# Minibinder edits at a tryptophan-bearing site on a hemerythrin domain

A tryptophan stands out on the helical face of this target, a hemerythrin domain-containing protein from Chitinophagaceae. Leucines, histidines and several arginines share the site, which extends to the N-terminal loop.

Target sequence: MALKRSPQLQPFSREHHEGLLLAWKIRRGLASGIALPRIADYVLWYWNRALEDHFRREEAAFHPALPGAPGLQRMQEEHEEIEGLLQVLAQIPDEALLEEIAAKVHDHIRFEERELFPWIEEALGTERLDALQVLIEGKKENAGPGWADEFWR

Starting minibinder, 65 residues: DFLDEALEKYKEYGDKDAMEAFLEIYENDPEMAKEIFELLVGDEDVDEEELKKFVEKVRKYLESQ

Structure prediction before any mutation:
């Protein structure tokens, strides 16, 4: 089977891999009885370092290119739902909340990879996807130290 | 071959820590490992035998590092 994802969307798919790892790390920490604040601190760190930027770039790239598309409405709603859960997490680390965040992140990535991105690839085509490349790629520089408390190990 | 291409893409995506997590995911949550593999190949219809072969390629790659 040939690899199918359009090269222009690969930066988002690479970040989706990291998002699936986030969901797994949350569930691993919960299953291992890790103190909830440790898990929550990682989730909020990851949001601030990577996931928020990922959401903003998807929104900036796709909404203007495909205004009003139903799949983009769902994308936006799921982004806002996850952000709302993270705002609550910042106040109170909670096991059920962490489980919900993991599930929502996982299901959102599945939606984008299995439904939204194939539709976008067909709707835009190569030339219009090329025009979005700068928005999709963003900046690649890491700022600051990585994460030290690898509780999922 | 198809699995070699997927491994090369995985090398571009992550470091050895990400691949080690993938191997642990396969042992404890094969459905999630399948989803990661599907993401790497861009195809939602990979079968379990292809996943097993890919896991072995990743394992051998990490052992050689």

All structures here are computer models, and every effect on binding is predicted from them rather than measured.

At the start, binder helix 1 meets the target's N-terminus and its Ser13, Arg14 and His17. Helix 2 lies against target Trp24, while helix 3 runs past target Leu20, His106, Arg110 and Arg114. Each variant is compared with the parent sequence, meaning the best design so far.

## F2P and L40M

The F2P, L40M variant is strongly disfavored by the calculation. Binder Phe2 rests against target Met1, which proline only grazes, and Met40 loses the faint contact Leu40 has with target Leu3. The binder shifts, giving up packing on target Ser13, His106 and Leu3. A looser hold on the target's N-terminal loop may be responsible. The starting design remains the parent sequence.

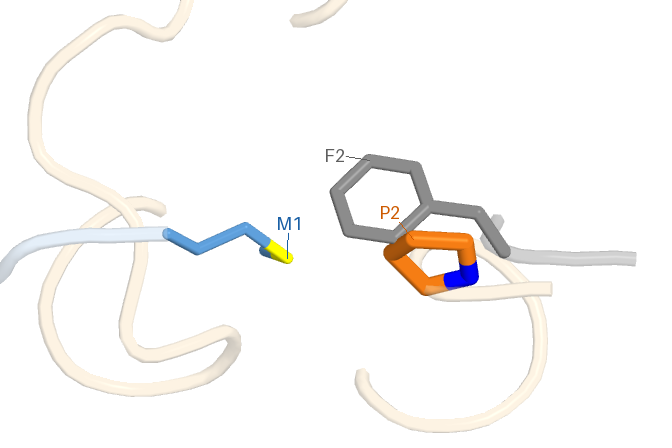
F2P near target Met1, with the earlier binder overlaid on the new pose, the old side chain gray, the new one orange and the target blue. The close-ups each come from a single predicted structure, whose polar contacts are dashed; only those that persist from model to model count as bonds in the text.

## M32F and E35D

With M32F and E35D, predicted affinity increases greatly. In binder helix 3, Phe32 keeps methionine's contacts with target Leu20 and His106 and also reaches Trp24. The shorter Asp35 preserves the hydrogen bond to target His106 and the salt bridge to Arg110, while its packing moves from the histidine to the arginine. Either added nonpolar contact or a more compact charge pair could explain the gain. Both edits are carried forward.

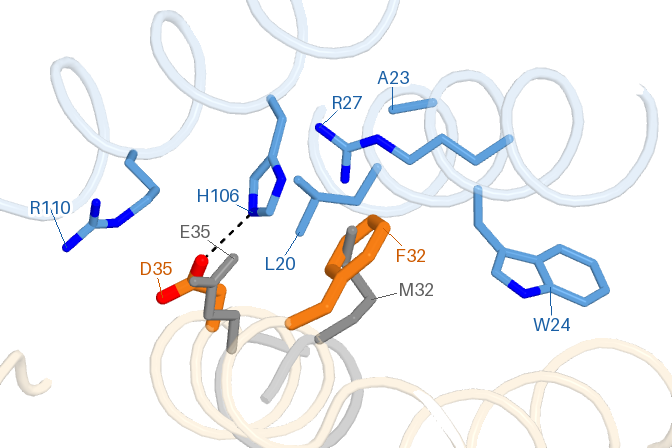
M32F and E35D with target Leu20, Ala23, Trp24, Arg27, His106 and Arg110.

## F32M and L39A

Combining F32M with L39A is predicted to be deleterious, and neither is kept. Binder Met32 retains all of phenylalanine's partners and adds target Ala23. Further along helix 3, Leu39 spans target His16, His17 and Glu113, whereas alanine reaches only Glu113. That lost packing seems the likelier cause.

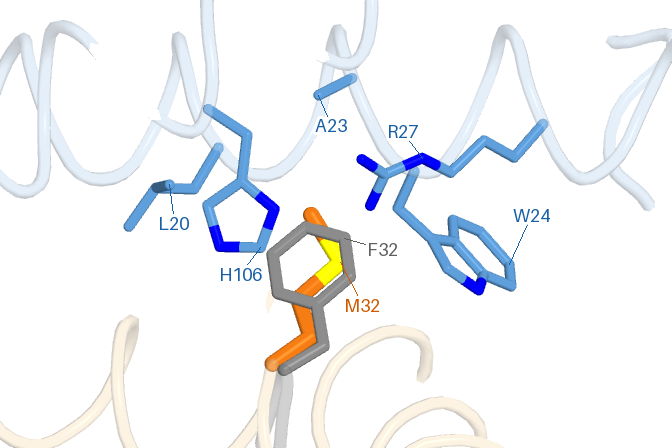
F32M among target Leu20, Ala23, Trp24, Arg27 and His106.

## A21I, F32M, L40V and V41T

The variant carrying A21I, F32M, L40V and V41T outperforms the parent sequence in silico. The edited residues hardly explain why. Ile21 only brushes target Trp24, where alanine packs, and Met32 loses target Leu20. Position 40 stays marginal, and Thr41 keeps valine's contact with target Leu3 and backbone hydrogen bond to Lys4.

The benefit may be indirect: binder Asn28 now meets target Trp24, binder Asp29 forms a salt bridge with target Arg27, and binder Ile36 reaches target His17. All four edits enter the parent sequence.

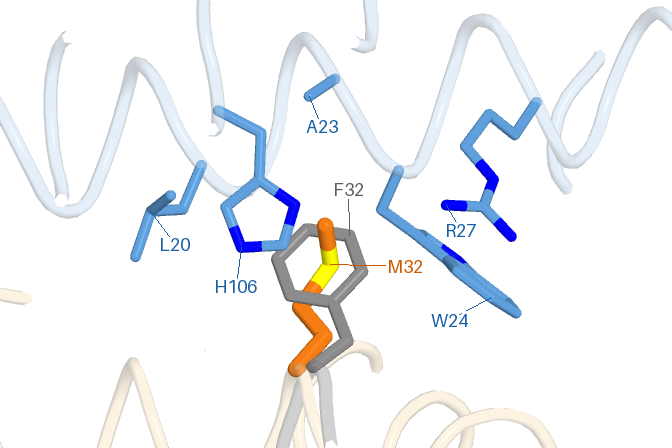
F32M beside target Leu20, Ala23, Trp24, Arg27 and His106.

## K9V, G14Y, D35T and E44D

Predicted affinity decreases sharply with K9V, G14Y, D35T and E44D. Valine cannot make the hydrogen bond from binder Lys9 to target Gln10. Thr35 hydrogen-bonds to target Arg110 but loses the salt bridge and the bond to His106, and the shorter Asp44 scarcely reaches target Arg114. These losses apparently outweigh new packing by the binder's loop residue Tyr14 on target Arg14 and His17. The parent sequence stands.

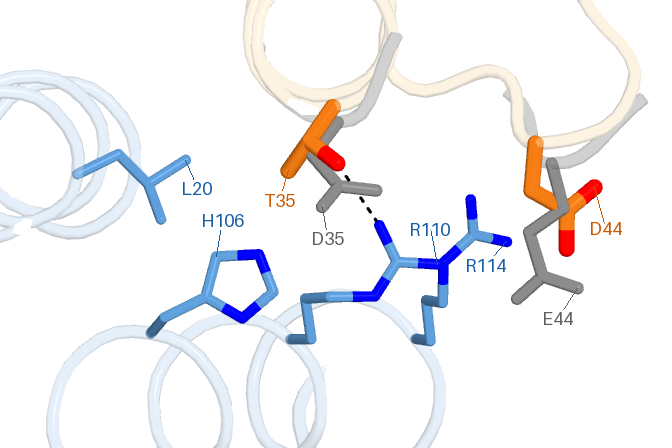
D35T and E44D with target Leu20, His106, Arg110 and Arg114.

## I25L, L39A, V40L and T41D

Together, I25L, L39A, V40L and T41D underperform by a wide margin in silico and are dropped. Leu25 still meets target Trp24, but Ala39 loses target Ser13 and Leu40 has no lasting partner. Asp41 leaves target Leu3, and its backbone hydrogen bond moves from target Lys4 to Arg5. The whole binder shifts, suggesting that this end of helix 3 helps set its placement.

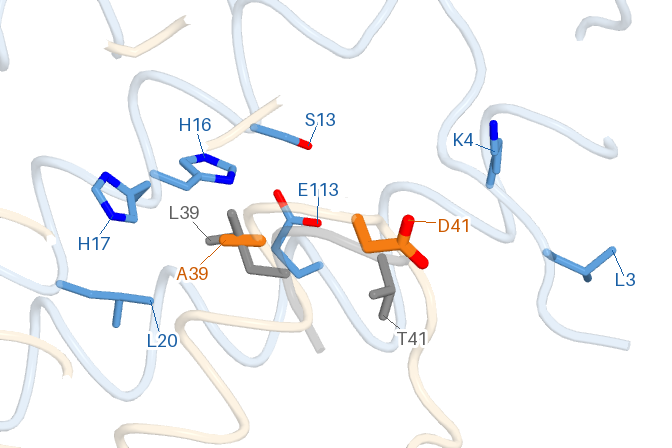
L39A and T41D with target Leu3, Lys4, Ser13, His16, His17, Leu20 and Glu113.

## F2I and M32K

F2I with M32K is predicted to be highly deleterious, so the parent sequence is retained. There, binder Phe2 covers target Ala2 and Leu3, and binder Met32 lies against target Trp24 and His106. The variant cannot be placed reliably, leaving its contacts unknown. Lysine plausibly pays for burying its charge close to target Arg27, though losing the aromatic ring may also matter.

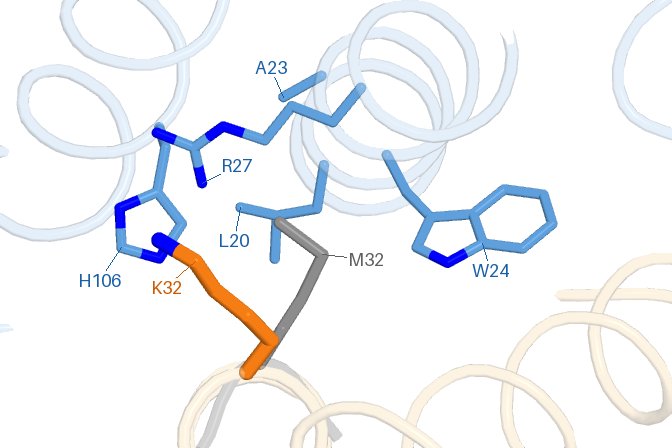
M32K with target Leu20, Ala23, Trp24, Arg27 and His106.

## Y13M and I25V

The calculation disfavors Y13M with I25V, and both are set aside. Tyr13 in binder helix 1 lies across target Ser13 and Arg14; methionine keeps the first contact but replaces the second with a backbone hydrogen bond. Val25 still touches target Trp24, with one carbon fewer than isoleucine. Either edit could reduce the buried surface.

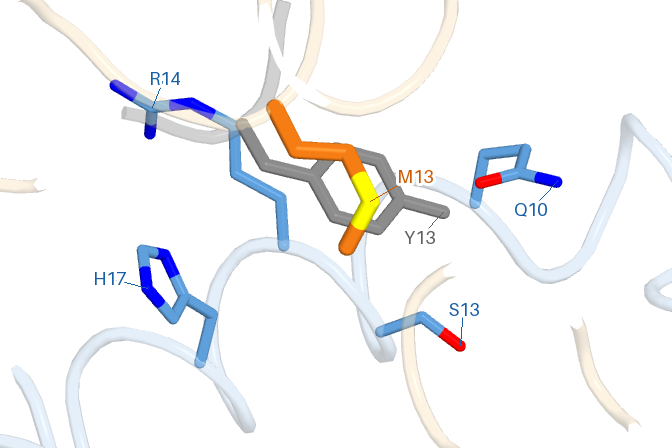
Y13M near target Gln10, Ser13, Arg14 and His17.

## E12N and I25V

The E12N, I25V variant underperforms in silico and is not adopted. Binder position 12 only skims target Arg14 in either form, and position 25 stays on target Trp24. Elsewhere, binder Lys9 loses its hydrogen bond to target Gln10, and binder Ile36 leaves target His17. Two losses sharing I25V hint that valine is too small, although neither isolates it.

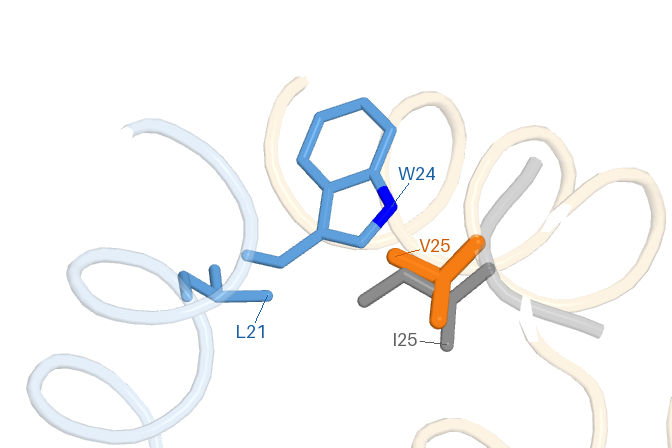
I25V beside target Leu21 and Trp24.

## F2V, I36G, L39K and D43N

With F2V, I36G, L39K and D43N, predicted affinity decreases steeply, and no dependable binding arrangement emerges. In the parent sequence, which stays, Ile36 and Leu39 cover the target helix from Ser13 to Leu20. Glycine removes a side chain and tends to weaken helices, while lysine brings charge into a packed position. The other edits probably compromise the hold of Phe2 on target Ala2 and Leu3 and the salt bridge from Asp43 to target Lys4.

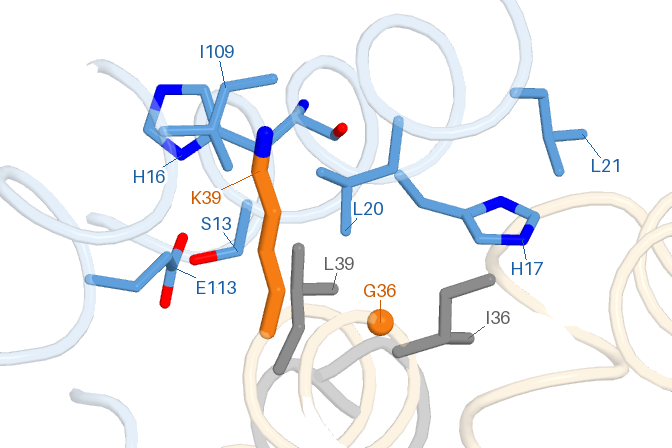
L39K and I36G, superimposed on the earlier design's pose, with target Ser13, His16, His17, Leu20, Leu21, Ile109 and Glu113.

## F2D, I25R, M32Y and I36L

The set F2D, I25R, M32Y and I36L is heavily disfavored by the calculation and is discarded. It gives no trustworthy pose, so only the old contacts offer clues. Charges replace binder Phe2 and Ile25, which sit on target Leu3 and Trp24 respectively, and probably suit those surfaces poorly. Tyr32 and Leu36 could also disturb the fit around target His106, His17 and Leu20.

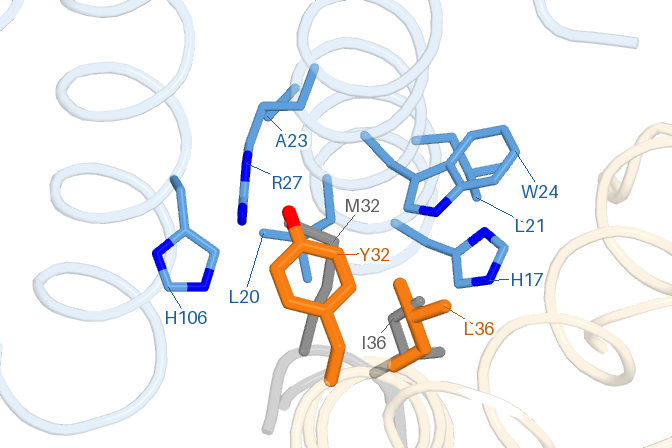
M32Y and I36L with target His17, Leu20, Leu21, Ala23, Trp24, Arg27 and His106.

## E5D, Y13L, A18F and D35P

E5D, Y13L, A18F and D35P are jointly predicted to be severely deleterious, and the variant's placement is uncertain. Proline may distort binder helix 3, and it removes the carboxylate that engages target His106 and Arg110. Phe18 might crowd target His17 and Leu21, which alanine just touches. The packing of binder Glu5 on target Leu3, and of binder Tyr13 on target Ser13 and Arg14, is also at risk. None of the edits is kept.

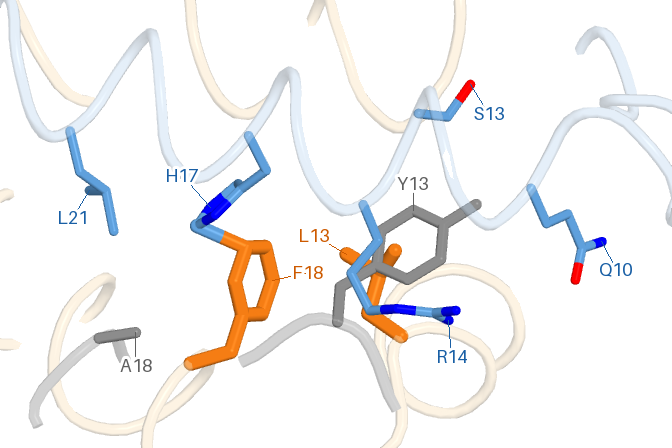
Y13L and A18F with target Gln10, Ser13, Arg14, His17 and Leu21.

## E5V and N28Y

The pair E5V and N28Y is predicted to be neutral, leaving the parent sequence unchanged. Val5 contacts target Leu3 as glutamate does, suggesting that this contact needs no charge. In binder helix 2, Tyr28 takes over asparagine's contact with target Trp24, with no evident reward for the larger ring.

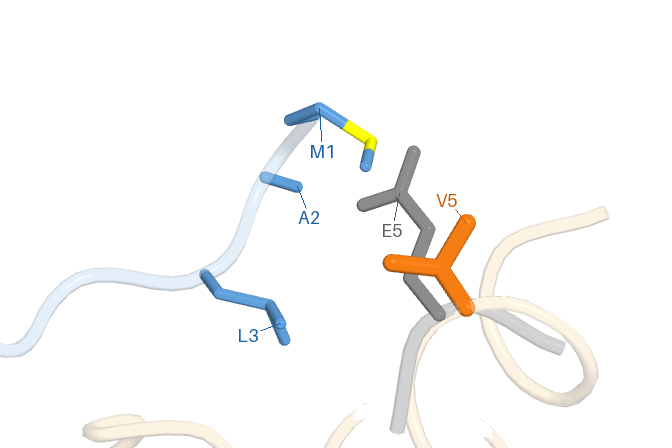
E5V near target Met1, Ala2 and Leu3.

## F2Y and D29N

Predicted affinity is about the same with F2Y and D29N, and neither is carried forward. Tyr2 keeps target Leu3 but not Ala2, and uncharged Asn29 gives up the salt bridge to target Arg27. That bridge may be dispensable, or its loss may be offset by new packing of binder Ile21 on target Trp24 and binder Met32 on target Leu20 and Ala23.

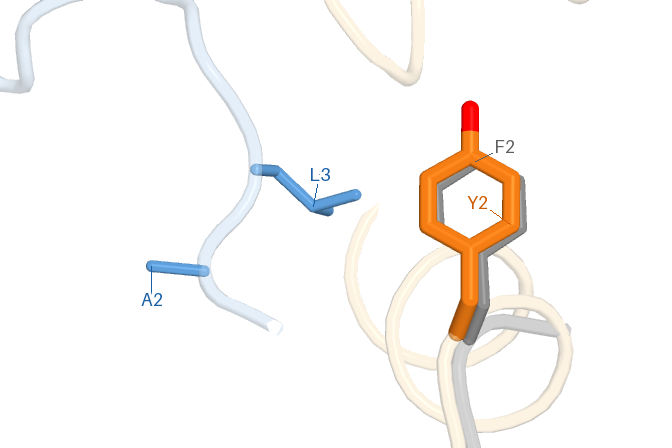
F2Y beside target Ala2 and Leu3.

## E5D, Y13K, E38Q and D43Q

The E5D, Y13K, E38Q, D43Q variant greatly underperforms in silico and is dropped. Lys13 puts a positive charge beside target Arg14 in place of an aromatic ring, and the glutamines lose salt bridges to target Arg114 and Lys4. Asp5 no longer holds target Leu3, and binder Thr41 lets go of the same loop. A poorer charge match to this basic surface is a reasonable explanation.

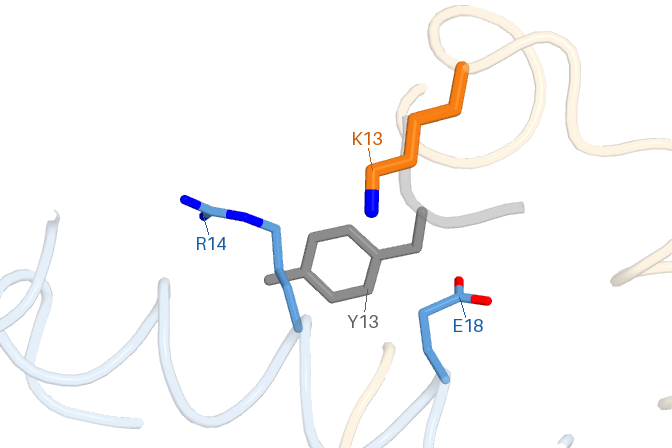
Y13K with target Arg14 and Glu18, the earlier binder overlaid on the new pose.

## Y13F and I25Q

Y13F with I25Q is strongly disfavored by the calculation, so the parent sequence holds. Phe13 still lies on target Ser13 and Arg14, and Gln25 on target Trp24, which gains binder Ile21 as a neighbor and loses binder Asn28. These contacts do not account for so large a drop. A polar amide may sit poorly against the indole, but the missing tyrosine hydroxyl could also contribute.

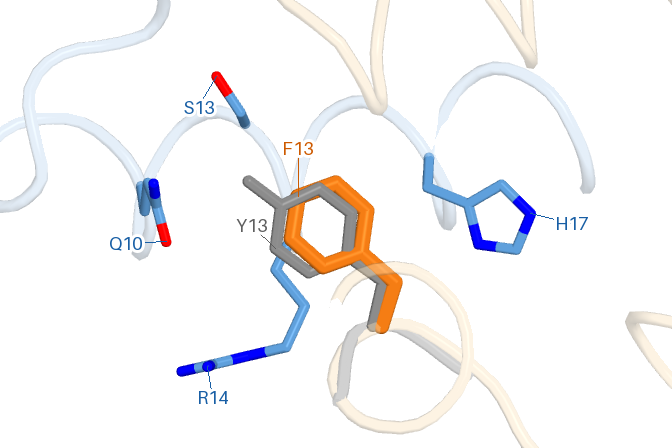
Y13F near target Gln10, Ser13, Arg14 and His17.

## D17E and T41V

D17E with T41V performs about level with the parent sequence in silico and does not replace it. Glu17 keeps the salt bridge to target Arg153 and adds a hydrogen bond to Trp152, but approaches the target's Glu150, where repulsion may cancel the gain. Val41 preserves threonine's packing on target Leu3 and backbone bond to Lys4, consistent with their similar branched shapes.

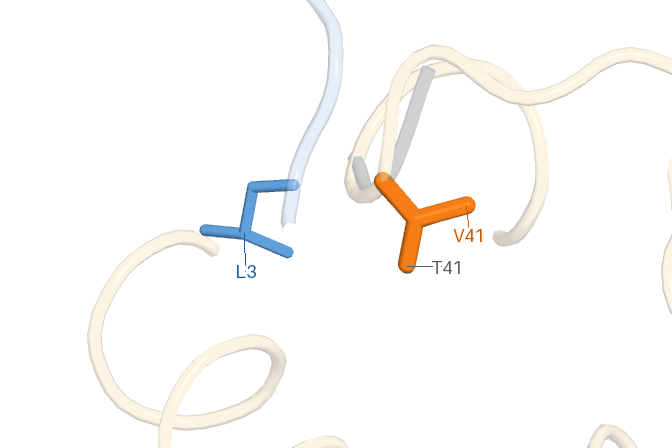
T41V beside target Leu3.

## E20A and I21Y

For E20A with I21Y, predicted affinity decreases by a large amount. Ala20 loses glutamate's slight contact with target Arg153. Where binder Ile21 makes only glancing contacts, tyrosine packs against target Leu21, Trp24, Trp152 and Arg153 and hydrogen-bonds to the last two. The richer contacts do not explain the result, though binder Asn28 leaving target Trp24 hints that the ring displaces helix 2. Neither edit is kept.

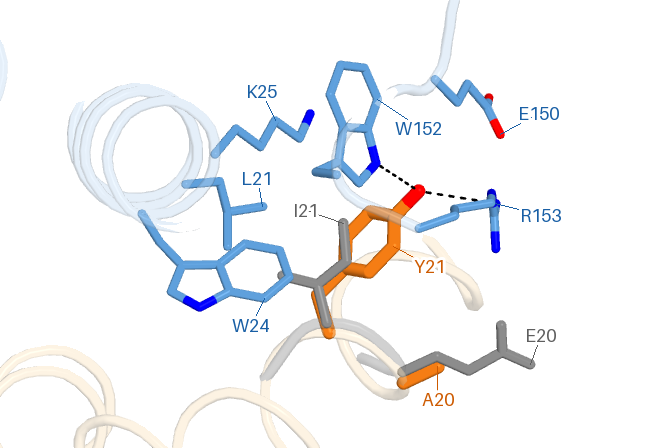
I21Y and E20A with target Leu21, Trp24, Lys25, Glu150, Trp152 and Arg153.

## The design with A21I, E35D, L40V and V41T

The best design overall comes from the A21I, F32M, L40V, V41T variant, which inherits E35D and restores the original Met32. It far outperforms the start in silico, and its interface is modelled with confidence.

Final sequence: DFLDEALEKYKEYGDKDAMEIFLEIYENDPEMAKDIFELVTGDEDVDEEELKKFVEKVRKYLESQ

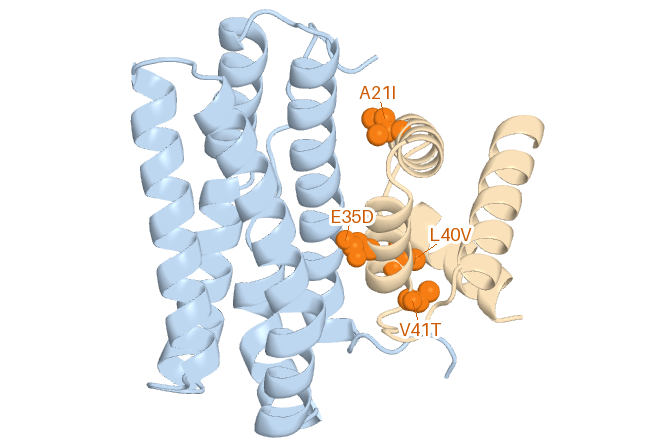
The whole final complex, with the target pale blue, the binder pale orange and the side chains that differ from the start as orange spheres.

## What the predictions favor

Every variant combines edits, so preferences at single positions are inferences. The predictions favor a nonpolar center on the binder: Ile25 on target Trp24, methionine or phenylalanine at position 32 against target Trp24 and His106, and Ile36 and Leu39 along the target helix bearing His17 and Leu20. In binder helix 1, Tyr10 and Lys9 hydrogen-bond to target His17 and Gln10, and every variant that replaces Tyr13 is disfavored.

At the target's N-terminal loop, the models favor an aromatic residue at binder position 2 and threonine or valine at 41, with its backbone bonded to target Lys4. Around the edge, they favor acids facing the target's basic residues: Asp35 at target Arg110, Glu38 at target Arg114 and Asp43 at target Lys4. Binder positions 5, 17, 28 and 29 appear to accept some substitutions.

The predictions argue against charged or smaller side chains in the nonpolar center, glycine or proline within helix 3, and positive charge beside target Arg14. Large aromatics at binder positions 14, 18 and 21 also appear only in disfavored variants, even where they add contacts.